The target is a DUF7674 domain-containing protein from the bacterium Zooshikella ganghwensis, and the binder is a nanobody, a single antibody domain that reaches its target mainly through three loops, CDR1, CDR2 and CDR3.

Target sequence: MSQSEFVYKLLSVCGGISSRWAGHLEFWEGEEAGHYNDMAVIVSYVVDSRVNNATDEFEVIFAIVEDAVNSSIRDTSELAIIGFLEGILLVGSHKGLTSKDFNDWLGVASNKSILELEQYFEGNT
Starting binder sequence: QVQLVESGGGLVQAGGSLKVSCAASGRTSSILGMAWFRQAPGKEREFVSGISKVGNLFYADSVKGRFTISRDNTKNTVSLQMDSLKPEDTAVYYCAALVPTRNSRGLVVVDLYWGQGTQVTVSS

Co-folded model of the target and the binder:
């Protein structure tokens, strides 16, 4: 699974993302945002959805993320871990969330990646 | 279980226009979104444009402002209107449908199902 396929899969299942995505494209008009900047928009949407307890899409969202974490394409697995999983932890922390607020939807590989990220953050404090 | 048939490819001069269409059949009620990807010779398949089940529209930066994705009232046919075509747009254009399933352990698996593709050739 390529990075562009991964980003599209997530966008297609985020039913309320349209206005955020339009603003993102407008901000980058005439330039390529890159997939990490694309992912930041998706992360913001997912975190706000969790804050509002609007989680109906999460089973599908996190299944797509789990598949990307397990991708043999290193750029895609890195985008899933650093772009998405680290992103929801960092952005979520500013909104009073922790990794526990996503546990119901984390697959095995995603959960392992989150535990490794949390250990790294604790080791650098 | 989902079949996709592309049509409308062909040869067009640079600066011209072309419309490709995709009809989905079979178990279409589970489709979460439909998209166009393309593959030029010697390149990887890349995202071009997509439409979600709820009608959200997405475009790759390289085609934004030149291409328009649309869906019919049944939501089983998507079309890609391609204007201001460039030689760089020459590729096989693939229709894709995003479909969730559950495996034998009850875990969700989300895959793209692909059509056979239609050739678009833009001459200089």
């Amino acid at each position: 699974m390529s990075q562009s396929e991964f980003v599209y899969k997530l966008l297609s299942v985020c039913g309320g993302i349209s206005s955020r995505w339009a603003g993102h494209l407008e901000f980058w008009e005439g330039e390529e945002a890159g997939h990490y900047n694309d992912m930041a928009v998706i992360v913001s949407y997912v975190v706000d959805s969790r804050v509002n307890n609007a989680t109906d899409e999460f089973e599908v969202i996190f299944a797509i993320v789990e598949d990307a974490v397990n991708s043999s394409i290193r750029d895609t697995s890195e985008l899933a871990i650093i772009g998405f999983l680290e992103g929801i932890l960092l952005v979520g922390s500013h909104k009073g969330l922790t990794s526990k607020d996503f546990n119901d939807w984390l697959g095995v590989a995603s959960n392992k990646s989150i535990l490794e990220l949390e250990q790294y953050f604790e080791g650098n404090t | 279980q989902v079949q996709l048939v592309e049509s409308g490819g062909g040869l067009v001069q640079a600066g011209g226009s072309l419309k490709v269409s995709c009809a989905a059949s079979g178990r279409t009620s589970s489709i979460l979104g439909m998209a166009w990807f393309r593959q030029a010779p010697g390149k990887e398949r890349e995202f071009v444009s997509g439409i979600s089940k709820v009608g959200n529209l997405f475009y790759a930066d390289s085609v934004k402002g030149r291409f328009t994705i649309s869906r019919d009232n049944t939501k089983n046919t998507v079309s890609l209107q391609m204007d201001s075509l460039k030689p760089e747009d020459t590729a096989v254009y693939y229709c894709a449908a995003l479909v969730p399933t559950r495996n034998s352990r009850g875990l969700v698996v989300v895959d793209l199902y692909w059509g056979q593709g239609t050739q678009v050739t833009v001459s200089s």

Residues are numbered sequentially along each chain as shown, not by an antibody scheme. Every structure and every binding outcome below is computed; nothing has been measured.

The site lies mostly on helices of the target. Val7, Leu11, Ile17 and Trp21 offer nonpolar surface on one side, and Val60, Ala63 and Ile64 offer more on another. Around them sit polar Ser4, Ser12 and Ser18, the aromatic Tyr8, and charged Glu5, Lys9 and Glu59. In the starting model, the binder's Phe58 (CDR2) packs against the target's Leu11, Ile17 and Trp21. From CDR3, Leu98 covers Lys9, Val108 lies on Glu59 and Ala63, Val110 meets Ile64, and Arg102 forms a salt bridge with Glu59. In each round, replacements are made in the best design so far, the parent.

## Round 1: positions 57 and 100

The replacements are isoleucine in place of Leu57, in CDR2, and valine in place of Pro100, in CDR3. Predicted affinity rises, and this design becomes the parent. Neither original side chain has a steady contact with the target. Ile57 has none either, while Val100 lightly touches the target's Val60. Elsewhere, the backbone of the binder's Leu32 gains a hydrogen bond to Ser12 and Val108 reaches Val60, though Asn56 loses its packing on Ser18 and Lys64 its packing on Leu25. Valine's nonpolar side chain probably suits Val60, but the two replacements are not separated.

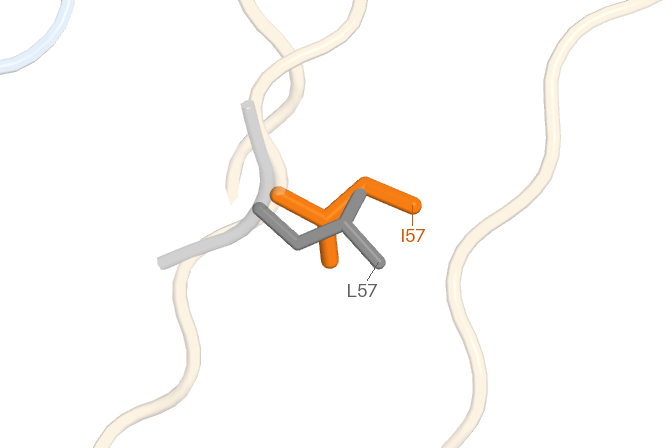
Close-up of isoleucine in place of Leu57, with the old side chain gray and the new one orange; target residues would be blue, but none is close enough to be drawn. Throughout, dashed lines are the polar contacts of just the one model drawn; only those that persist from model to model count as bonds in the text.

## Round 2: positions 50, 102 and 111

Methionine takes the place of Gly50 in CDR2, while glutamine replaces both Arg102 and Asp111 in CDR3. Predicted affinity falls sharply, so the parent is unchanged. Met50 packs on the target's Tyr8 and Ser12, where Gly50 made only slight contact with Tyr8. Gln102 loses the salt bridge with Glu59, and Gln111 loses a faint contact with Lys9. The backbone hydrogen bonds from Leu32 to Ser12 and from Met34 to Tyr8 also disappear. A long side chain where glycine had none may crowd this part of the interface, though the shared result cannot be pinned on one replacement.

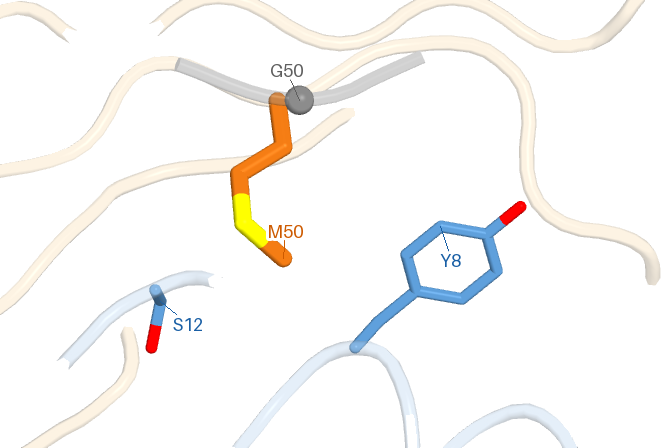
Close-up of methionine in place of Gly50, with the target's Tyr8 and Ser12.

## Round 3: position 100

Tyrosine in place of Val100, in CDR3, is the only replacement. Predicted affinity hardly moves, and the parent stays. Val100 only grazes the target's Val60; Tyr100 packs on it more fully. The larger aromatic side chain gains contact, but apparently not enough to matter in the prediction.

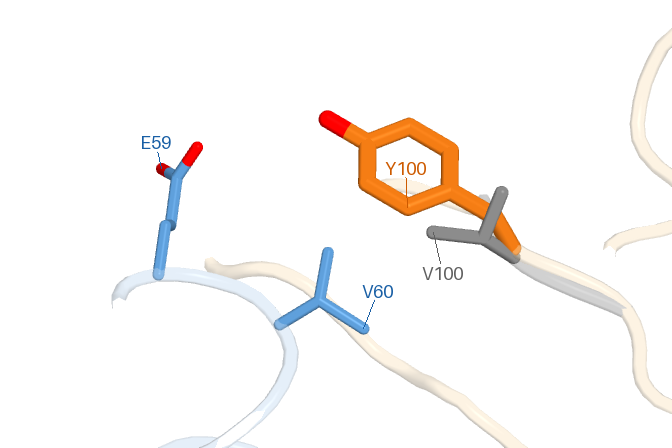
Close-up of tyrosine in place of Val100, with the target's Glu59 and Val60.

## Round 4: positions 98 and 108

Two CDR3 residues change together: arginine in place of Leu98 and leucine in place of Val108. The result is a large fall in predicted affinity, and the parent is kept. In the parent, Leu98 packs on the target's Lys9, and Val108 on Glu59, Val60 and Ala63. The new design has no reliable modelled pose, so its contacts cannot be read. Arginine and Lys9 are both positively charged, so repulsion is a plausible contributor, but the pair leaves the effect of Leu108 unknown.

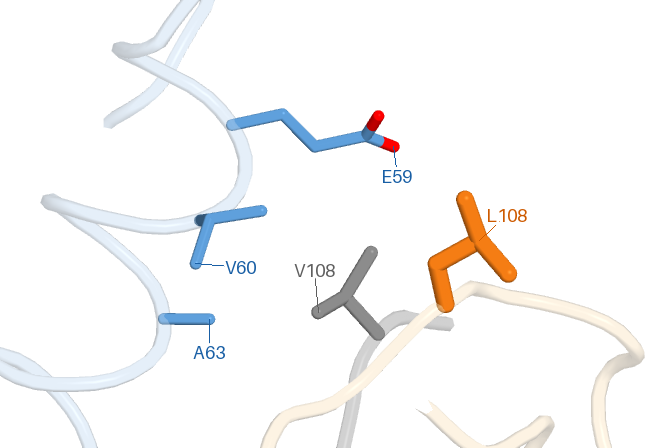
Close-up of leucine in place of Val108, laid onto the earlier design's pose, with the target's Glu59, Val60 and Ala63.

## Round 5: positions 58 and 98

Here methionine replaces Phe58 in CDR2 and glutamine replaces Leu98 in CDR3. Predicted affinity drops a long way; the parent remains. The binder shifts on the target. Phe58 packed on Leu11, Ile17 and Trp21, whereas Met58 packs on Ser4, Val7 and Tyr8. Gln98 exchanges packing on Lys9 for a hydrogen bond to Ser12. Asn56 now hydrogen-bonds Ser18 instead of the backbone of Gly15, and the backbone of Ile57 gains a hydrogen bond to Trp21. Contacts are both won and lost, and they do not explain so large a fall.

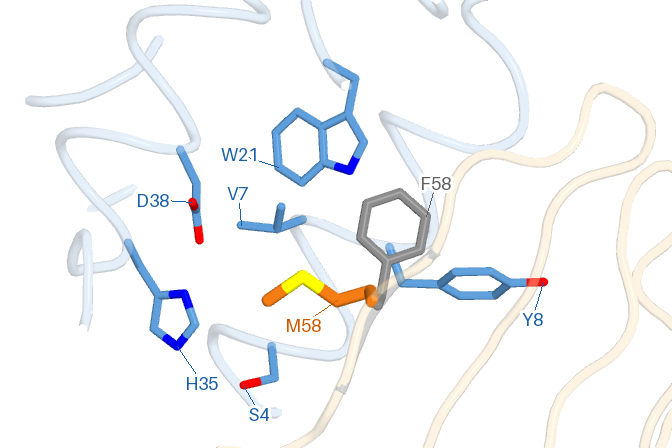
Close-up of methionine in place of Phe58, with the old binder laid onto the new pose, and the target's Ser4, Val7, Tyr8, Trp21, His35 and Asp38.

## Round 6: positions 52 and 108

Arginine goes in place of Ser52, in CDR2, and alanine in place of Val108, in CDR3. This pair brings another steep fall in predicted affinity, leaving the parent as it was. Arg52 gains hydrogen bonds to the backbone of the target's Ser12, Cys14 and Gly15, yet the backbone hydrogen bonds from the binder's Leu32 and Met34 are lost. Ala108 keeps Glu59 but no longer packs on Val60 or Ala63. Alanine is probably too small to cover that nonpolar surface, although Arg52 may share the cost.

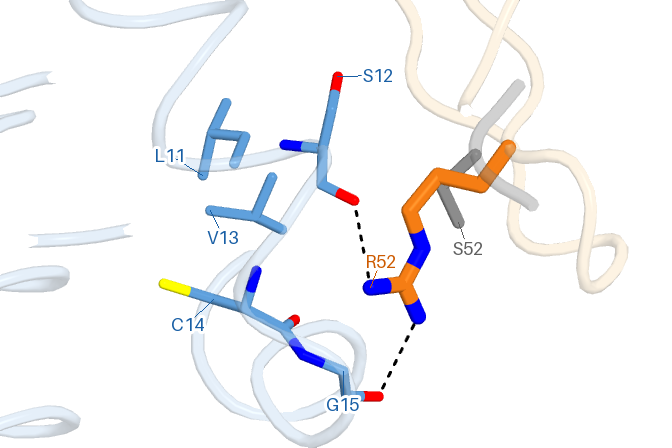
Close-up of arginine in place of Ser52, with the target's Leu11, Ser12, Val13, Cys14 and Gly15.

## Round 7: positions 35, 58 and 98

Three replacements arrive together: phenylalanine in place of Ala35 (CDR1), leucine in place of Phe58 (CDR2) and glutamine in place of Leu98 (CDR3). Predicted affinity falls heavily, and the parent carries on. Phe35 leaves the target's Tyr8 for Lys9 and Ser12. Leu58 packs on Tyr8 and Leu11, giving up Ile17 and Trp21. Gln98 still packs on Lys9 and adds hydrogen bonds to its backbone and to Ser12. The backbone hydrogen bonds from Leu32 and Met34 vanish. The much bulkier Phe35 may disturb the fit, but this round cannot assign the loss.

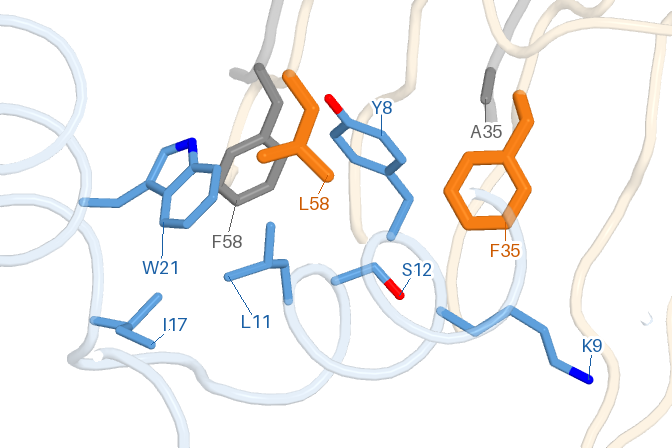
Close-up of leucine in place of Phe58 and phenylalanine in place of Ala35, with the target's Tyr8, Lys9, Leu11, Ser12, Ile17 and Trp21.

## Round 8: position 108

Isoleucine replaces Val108, in CDR3. Predicted affinity is essentially unchanged, and the parent is retained. Val108 packs on the target's Glu59, Val60 and Ala63; Ile108 holds Glu59 and Ala63 but not Val60. The two side chains are both nonpolar and differ little in size, which probably explains the near-equal result.

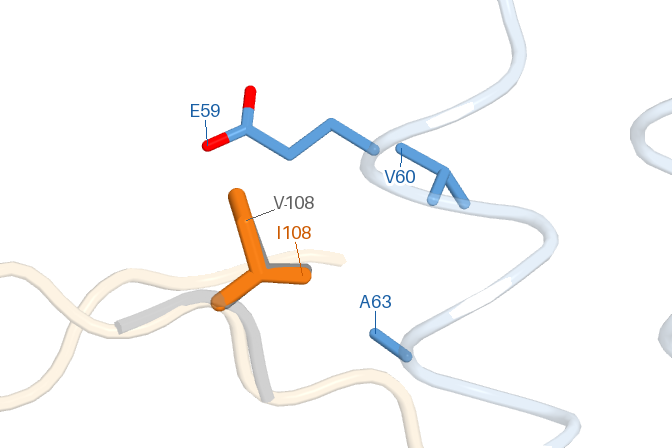
Close-up of isoleucine in place of Val108, with the target's Glu59, Val60 and Ala63.

## Round 9: positions 32 and 102

Valine stands in place of Leu32, in CDR1, and serine in place of Arg102, in CDR3. Predicted affinity stays about level, so the parent does not change. Val32 only brushes the target's Ser12 and Val13, without the backbone hydrogen bond that Leu32 makes to Ser12. Uncharged Ser102 cannot form the salt bridge with Glu59. Val100, meanwhile, packs more firmly on Val60. Perhaps that gain offsets the losses, or perhaps the salt bridge counts for little here; the contacts do not decide.

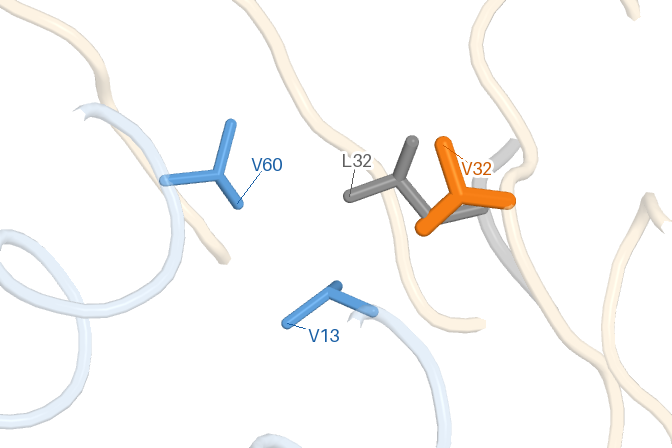
Close-up of valine in place of Leu32, with the target's Val13 and Val60.

## Round 10: position 58

Leucine in place of Phe58, in CDR2, is tried alone. Predicted affinity rises, and the design is the new parent. Phe58 packs on the target's Leu11, Ile17 and Trp21; Leu58 packs on Ser4, Val7 and Tyr8. Asn56 now packs on Ser18 and hydrogen-bonds it, giving up the backbone of Gly15, while the backbone of Ile51 gains a hydrogen bond to Tyr8. Phe37 loses Tyr8, and Leu32 its backbone hydrogen bond. The smaller, nonpolar leucine may fit this patch better than the aromatic ring, though Met58 touched the same residues in a much weaker predicted design that also carried Gln98.

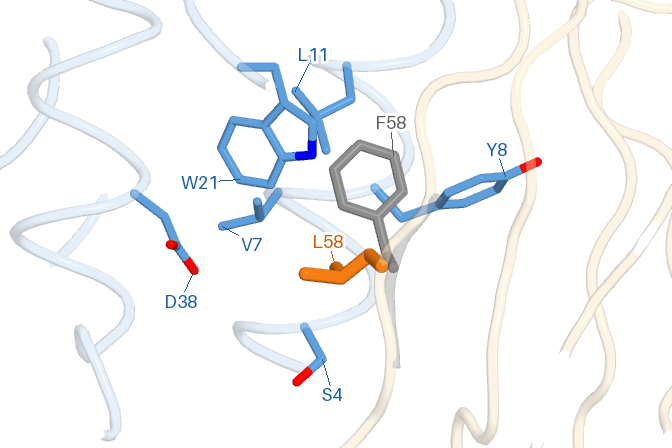
Close-up of leucine in place of Phe58, with the old binder laid onto the new pose, and the target's Ser4, Val7, Tyr8, Leu11, Trp21 and Asp38.

## Round 11: position 50

Aspartate is placed where Gly50 was, in CDR2. Predicted affinity falls steeply, and the parent holds. Gly50 lies lightly against the target's Tyr8. With Asp50 the model finds no dependable pose, so there are no new contacts to interpret. Adding a charged side chain where glycine had none probably disrupts a tight region.

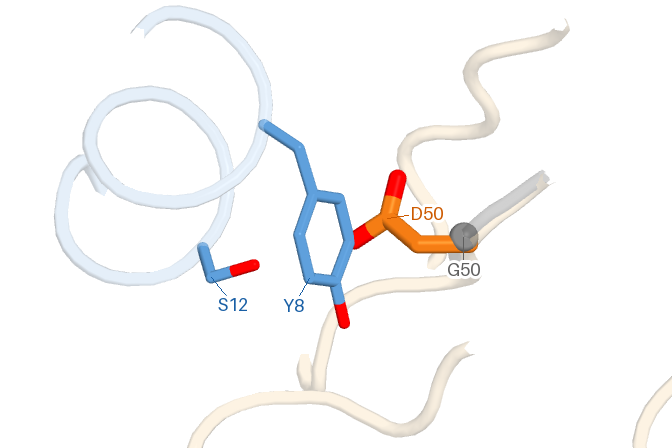
Close-up of aspartate in place of Gly50, laid onto the earlier design's pose, with the target's Tyr8 and Ser12.

## Round 12: position 112

Valine in place of Leu112, near the end of CDR3, is the sole replacement. Predicted affinity falls, though not drastically, and the parent stays in place. Leu112 packs on the target's Glu5 and Lys9, while Val112 barely reaches Lys9. Leu98 picks up packing on Tyr8, which does not make up the difference. Valine's shorter side chain probably gives up useful contact.

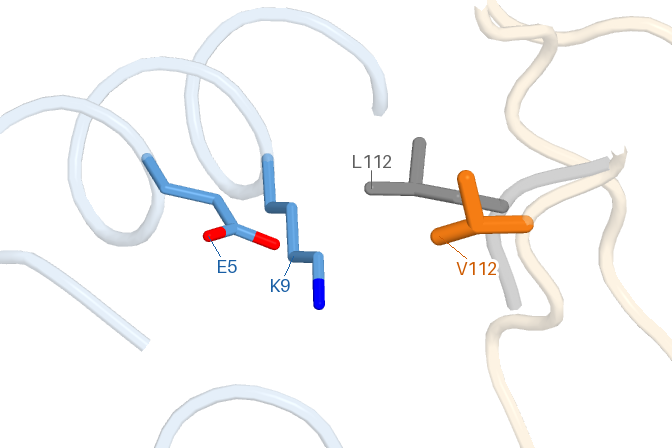
Close-up of valine in place of Leu112, with the target's Glu5 and Lys9.

## Round 13: position 56

Aspartate replaces Asn56, in CDR2. There is no real change in predicted affinity, and the parent is kept. Like Asn56, Asp56 hydrogen-bonds the target's Ser18 and packs on Ser18 and Trp21; it also touches Leu11. The two side chains are similar in size and both polar, so the added negative charge seems to be tolerated.

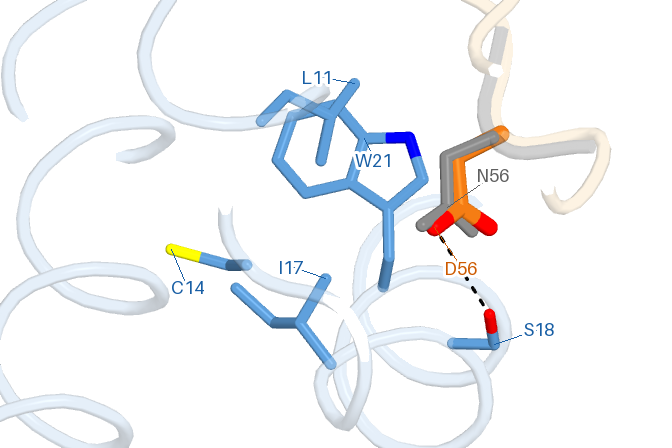
Close-up of aspartate in place of Asn56, with the target's Leu11, Cys14, Ile17, Ser18 and Trp21.

## Round 14: positions 51, 56 and 110

In CDR2, leucine replaces Ile51 and serine replaces Asn56; in CDR3, glutamate replaces Val110. Predicted affinity falls, and the parent stands. Leu51 loses its backbone hydrogen bond to the target's Tyr8. Ser56 keeps Trp21 but no longer reaches Ser18. Glu110 still packs on Ile64 and forms a salt bridge with Lys9, but it also brings a negative charge near Asp67. Serine's shorter side chain may explain the lost contact with Ser18; how much each replacement costs is unresolved.

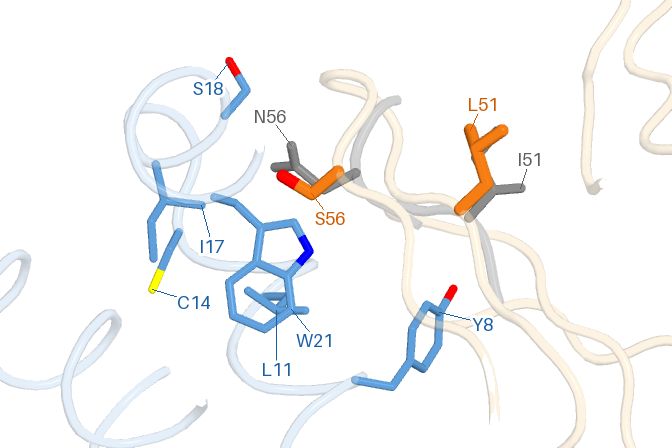
Close-up of serine in place of Asn56 and leucine in place of Ile51, with the target's Tyr8, Leu11, Cys14, Ile17, Ser18 and Trp21.

## Round 15: positions 30, 32 and 112

Aspartate in place of Ser30 and proline in place of Leu32 alter CDR1, and aspartate in place of Leu112 alters CDR3. Predicted affinity rises, and the trio goes forward as the parent. Residue 30 has no steady contact before or after. Pro32 packs on the target's Ser12, which Leu32 only skimmed. Asp112 forms a salt bridge with Lys9 but sits near the like-charged Glu5. The backbone of Gly33 gains a hydrogen bond to Tyr8, while that of Ile51 loses one. Opposite charges at Asp112 and Lys9 may help, but no single replacement can claim the gain.

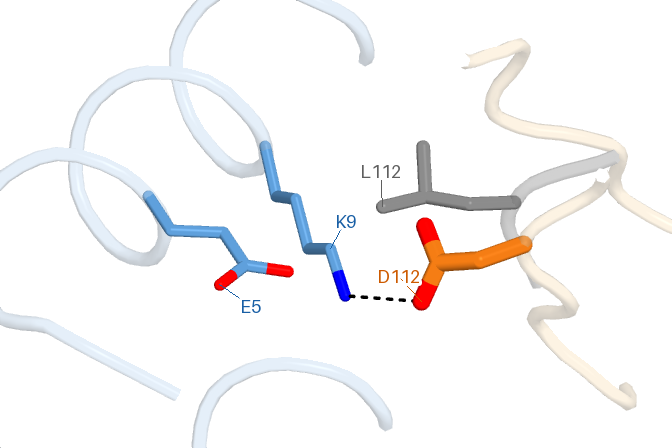
Close-up of aspartate in place of Leu112, with the target's Glu5 and Lys9.

## Round 16: positions 58 and 98

Phenylalanine returns in place of Leu58, in CDR2, alongside arginine in place of Leu98, in CDR3. Predicted affinity falls by a large margin, and the parent persists. Leu58 packs on the target's Ser4, Val7, Tyr8 and Trp21, and Leu98 on Lys9. Neither new side chain has a trustworthy modelled position. Arg98 again puts positive charge near Lys9, a likely source of repulsion, but the cost of Phe58 is not isolated.

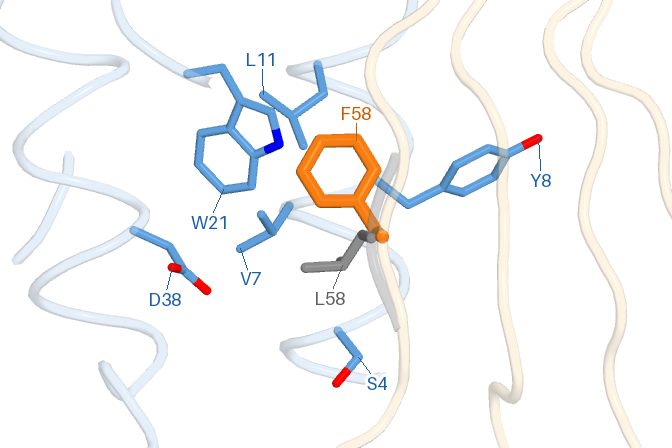
Close-up of phenylalanine in place of Leu58, laid onto the earlier design's pose, with the target's Ser4, Val7, Tyr8, Leu11, Trp21 and Asp38.

## Round 17: positions 32, 58 and 102

The replacements are aspartate in place of Pro32 (CDR1), glycine in place of Leu58 (CDR2) and isoleucine in place of Arg102 (CDR3). Predicted affinity plunges, and the parent is untouched. Asp32 barely meets the target's Ser12, Gly58 has no steady contact, and Ile102 replaces the salt bridge with a faint touch on Glu59. Val110 also loses Ile64. Glycine has no side chain to cover the nonpolar patch, a probable part of the loss, but the three changes remain entangled.

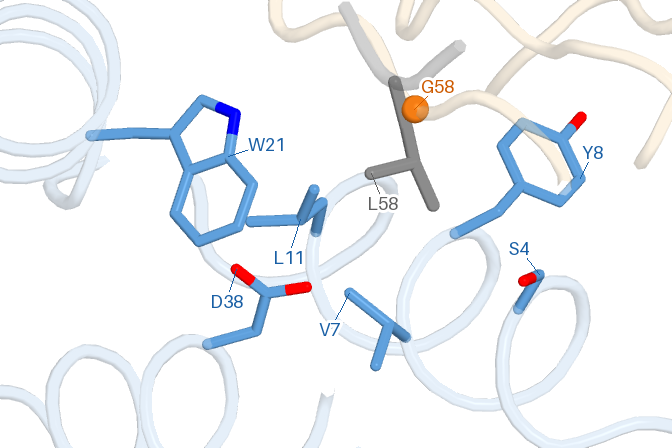
Close-up of glycine in place of Leu58, with the target's Ser4, Val7, Tyr8, Leu11, Trp21 and Asp38.

## Round 18: positions 56, 58 and 110

Tryptophan in place of Asn56 and phenylalanine in place of Leu58 change CDR2; isoleucine in place of Val110 changes CDR3. Predicted affinity falls, and the parent is not replaced. Trp56 spreads over the target's Ser18, Trp21, Ala22 and Leu25 but lacks the hydrogen bond to Ser18. Phe58 packs on Val7, Tyr8 and Leu11, and Ile110 adds Ala63 to Ile64. More nonpolar contact evidently does not ensure a better prediction; the lost polar contact at Ser18 may be one reason.

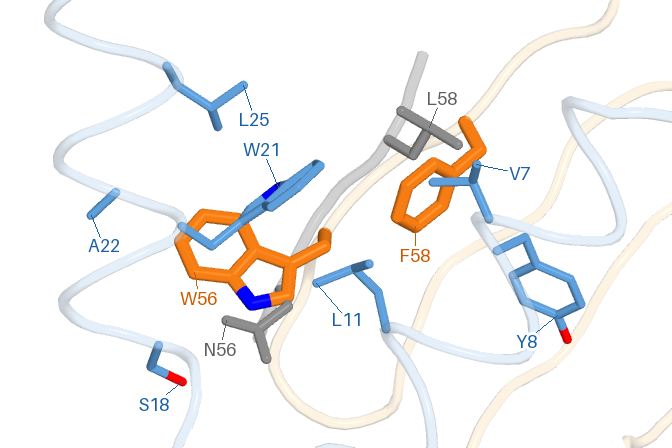
Close-up of phenylalanine in place of Leu58 and tryptophan in place of Asn56, with the target's Val7, Tyr8, Leu11, Ser18, Trp21, Ala22 and Leu25.

## The final design

The best design is the parent set in Round 15. Its predicted affinity is far above that of the starting binder, and its interface is modelled with confidence.

Final binder sequence: QVQLVESGGGLVQAGGSLKVSCAASGRTSDIPGMAWFRQAPGKEREFVSGISKVGNILYADSVKGRFTISRDNTKNTVSLQMDSLKPEDTAVYYCAALVVTRNSRGLVVVDDYWGQGTQVTVSS

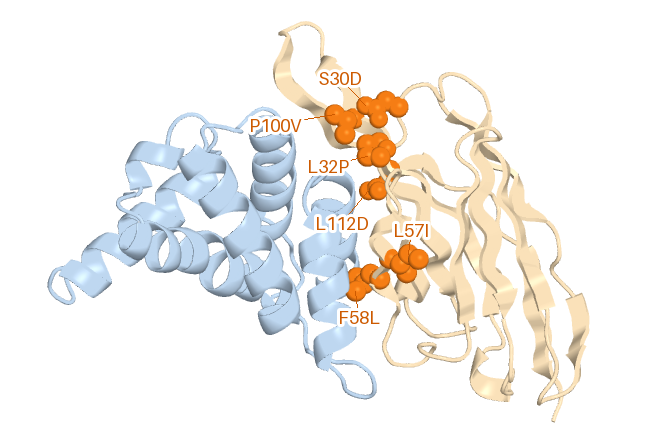
The whole final complex, with the target pale blue, the binder pale orange, and the side chains that differ from the start shown as orange spheres.

## What this target wants from a binder

The predictions favor a medium-sized nonpolar side chain at binder position 58, facing the target's Ser4, Val7, Tyr8 and Trp21. Leucine is the best supported, since it improves on phenylalanine when tested alone. Nearby, position 56 favors a polar side chain that can reach Ser18: asparagine and aspartate perform alike, while serine and tryptophan appear only in weaker combinations. Position 50 is best left as glycine, because aspartate alone is very costly and methionine appears in a similarly poor design.

In CDR3, valine or isoleucine suits position 108, against Glu59 and the nonpolar surface beside it. Leucine at 98 is the prudent choice over Lys9: arginine and glutamine there accompany large falls every time, though never alone. At 112, leucine is predicted to beat valine, and aspartate, which can pair with Lys9, belongs to a better combination. Position 100 accepts valine or tyrosine near Val60. Valine at 110 is a reasonable default beside Ile64, as its alternatives were tested only in mixed sets.

The salt bridge from Arg102 to Glu59 looks helpful but is not clearly essential, since serine there, paired with a change at 32, leaves the prediction level. Proline at 32 is promising but unproven by itself. Above all, the predictions advise against positive charge near Lys9, against side chains at position 50, and against judging a replacement by added contact alone.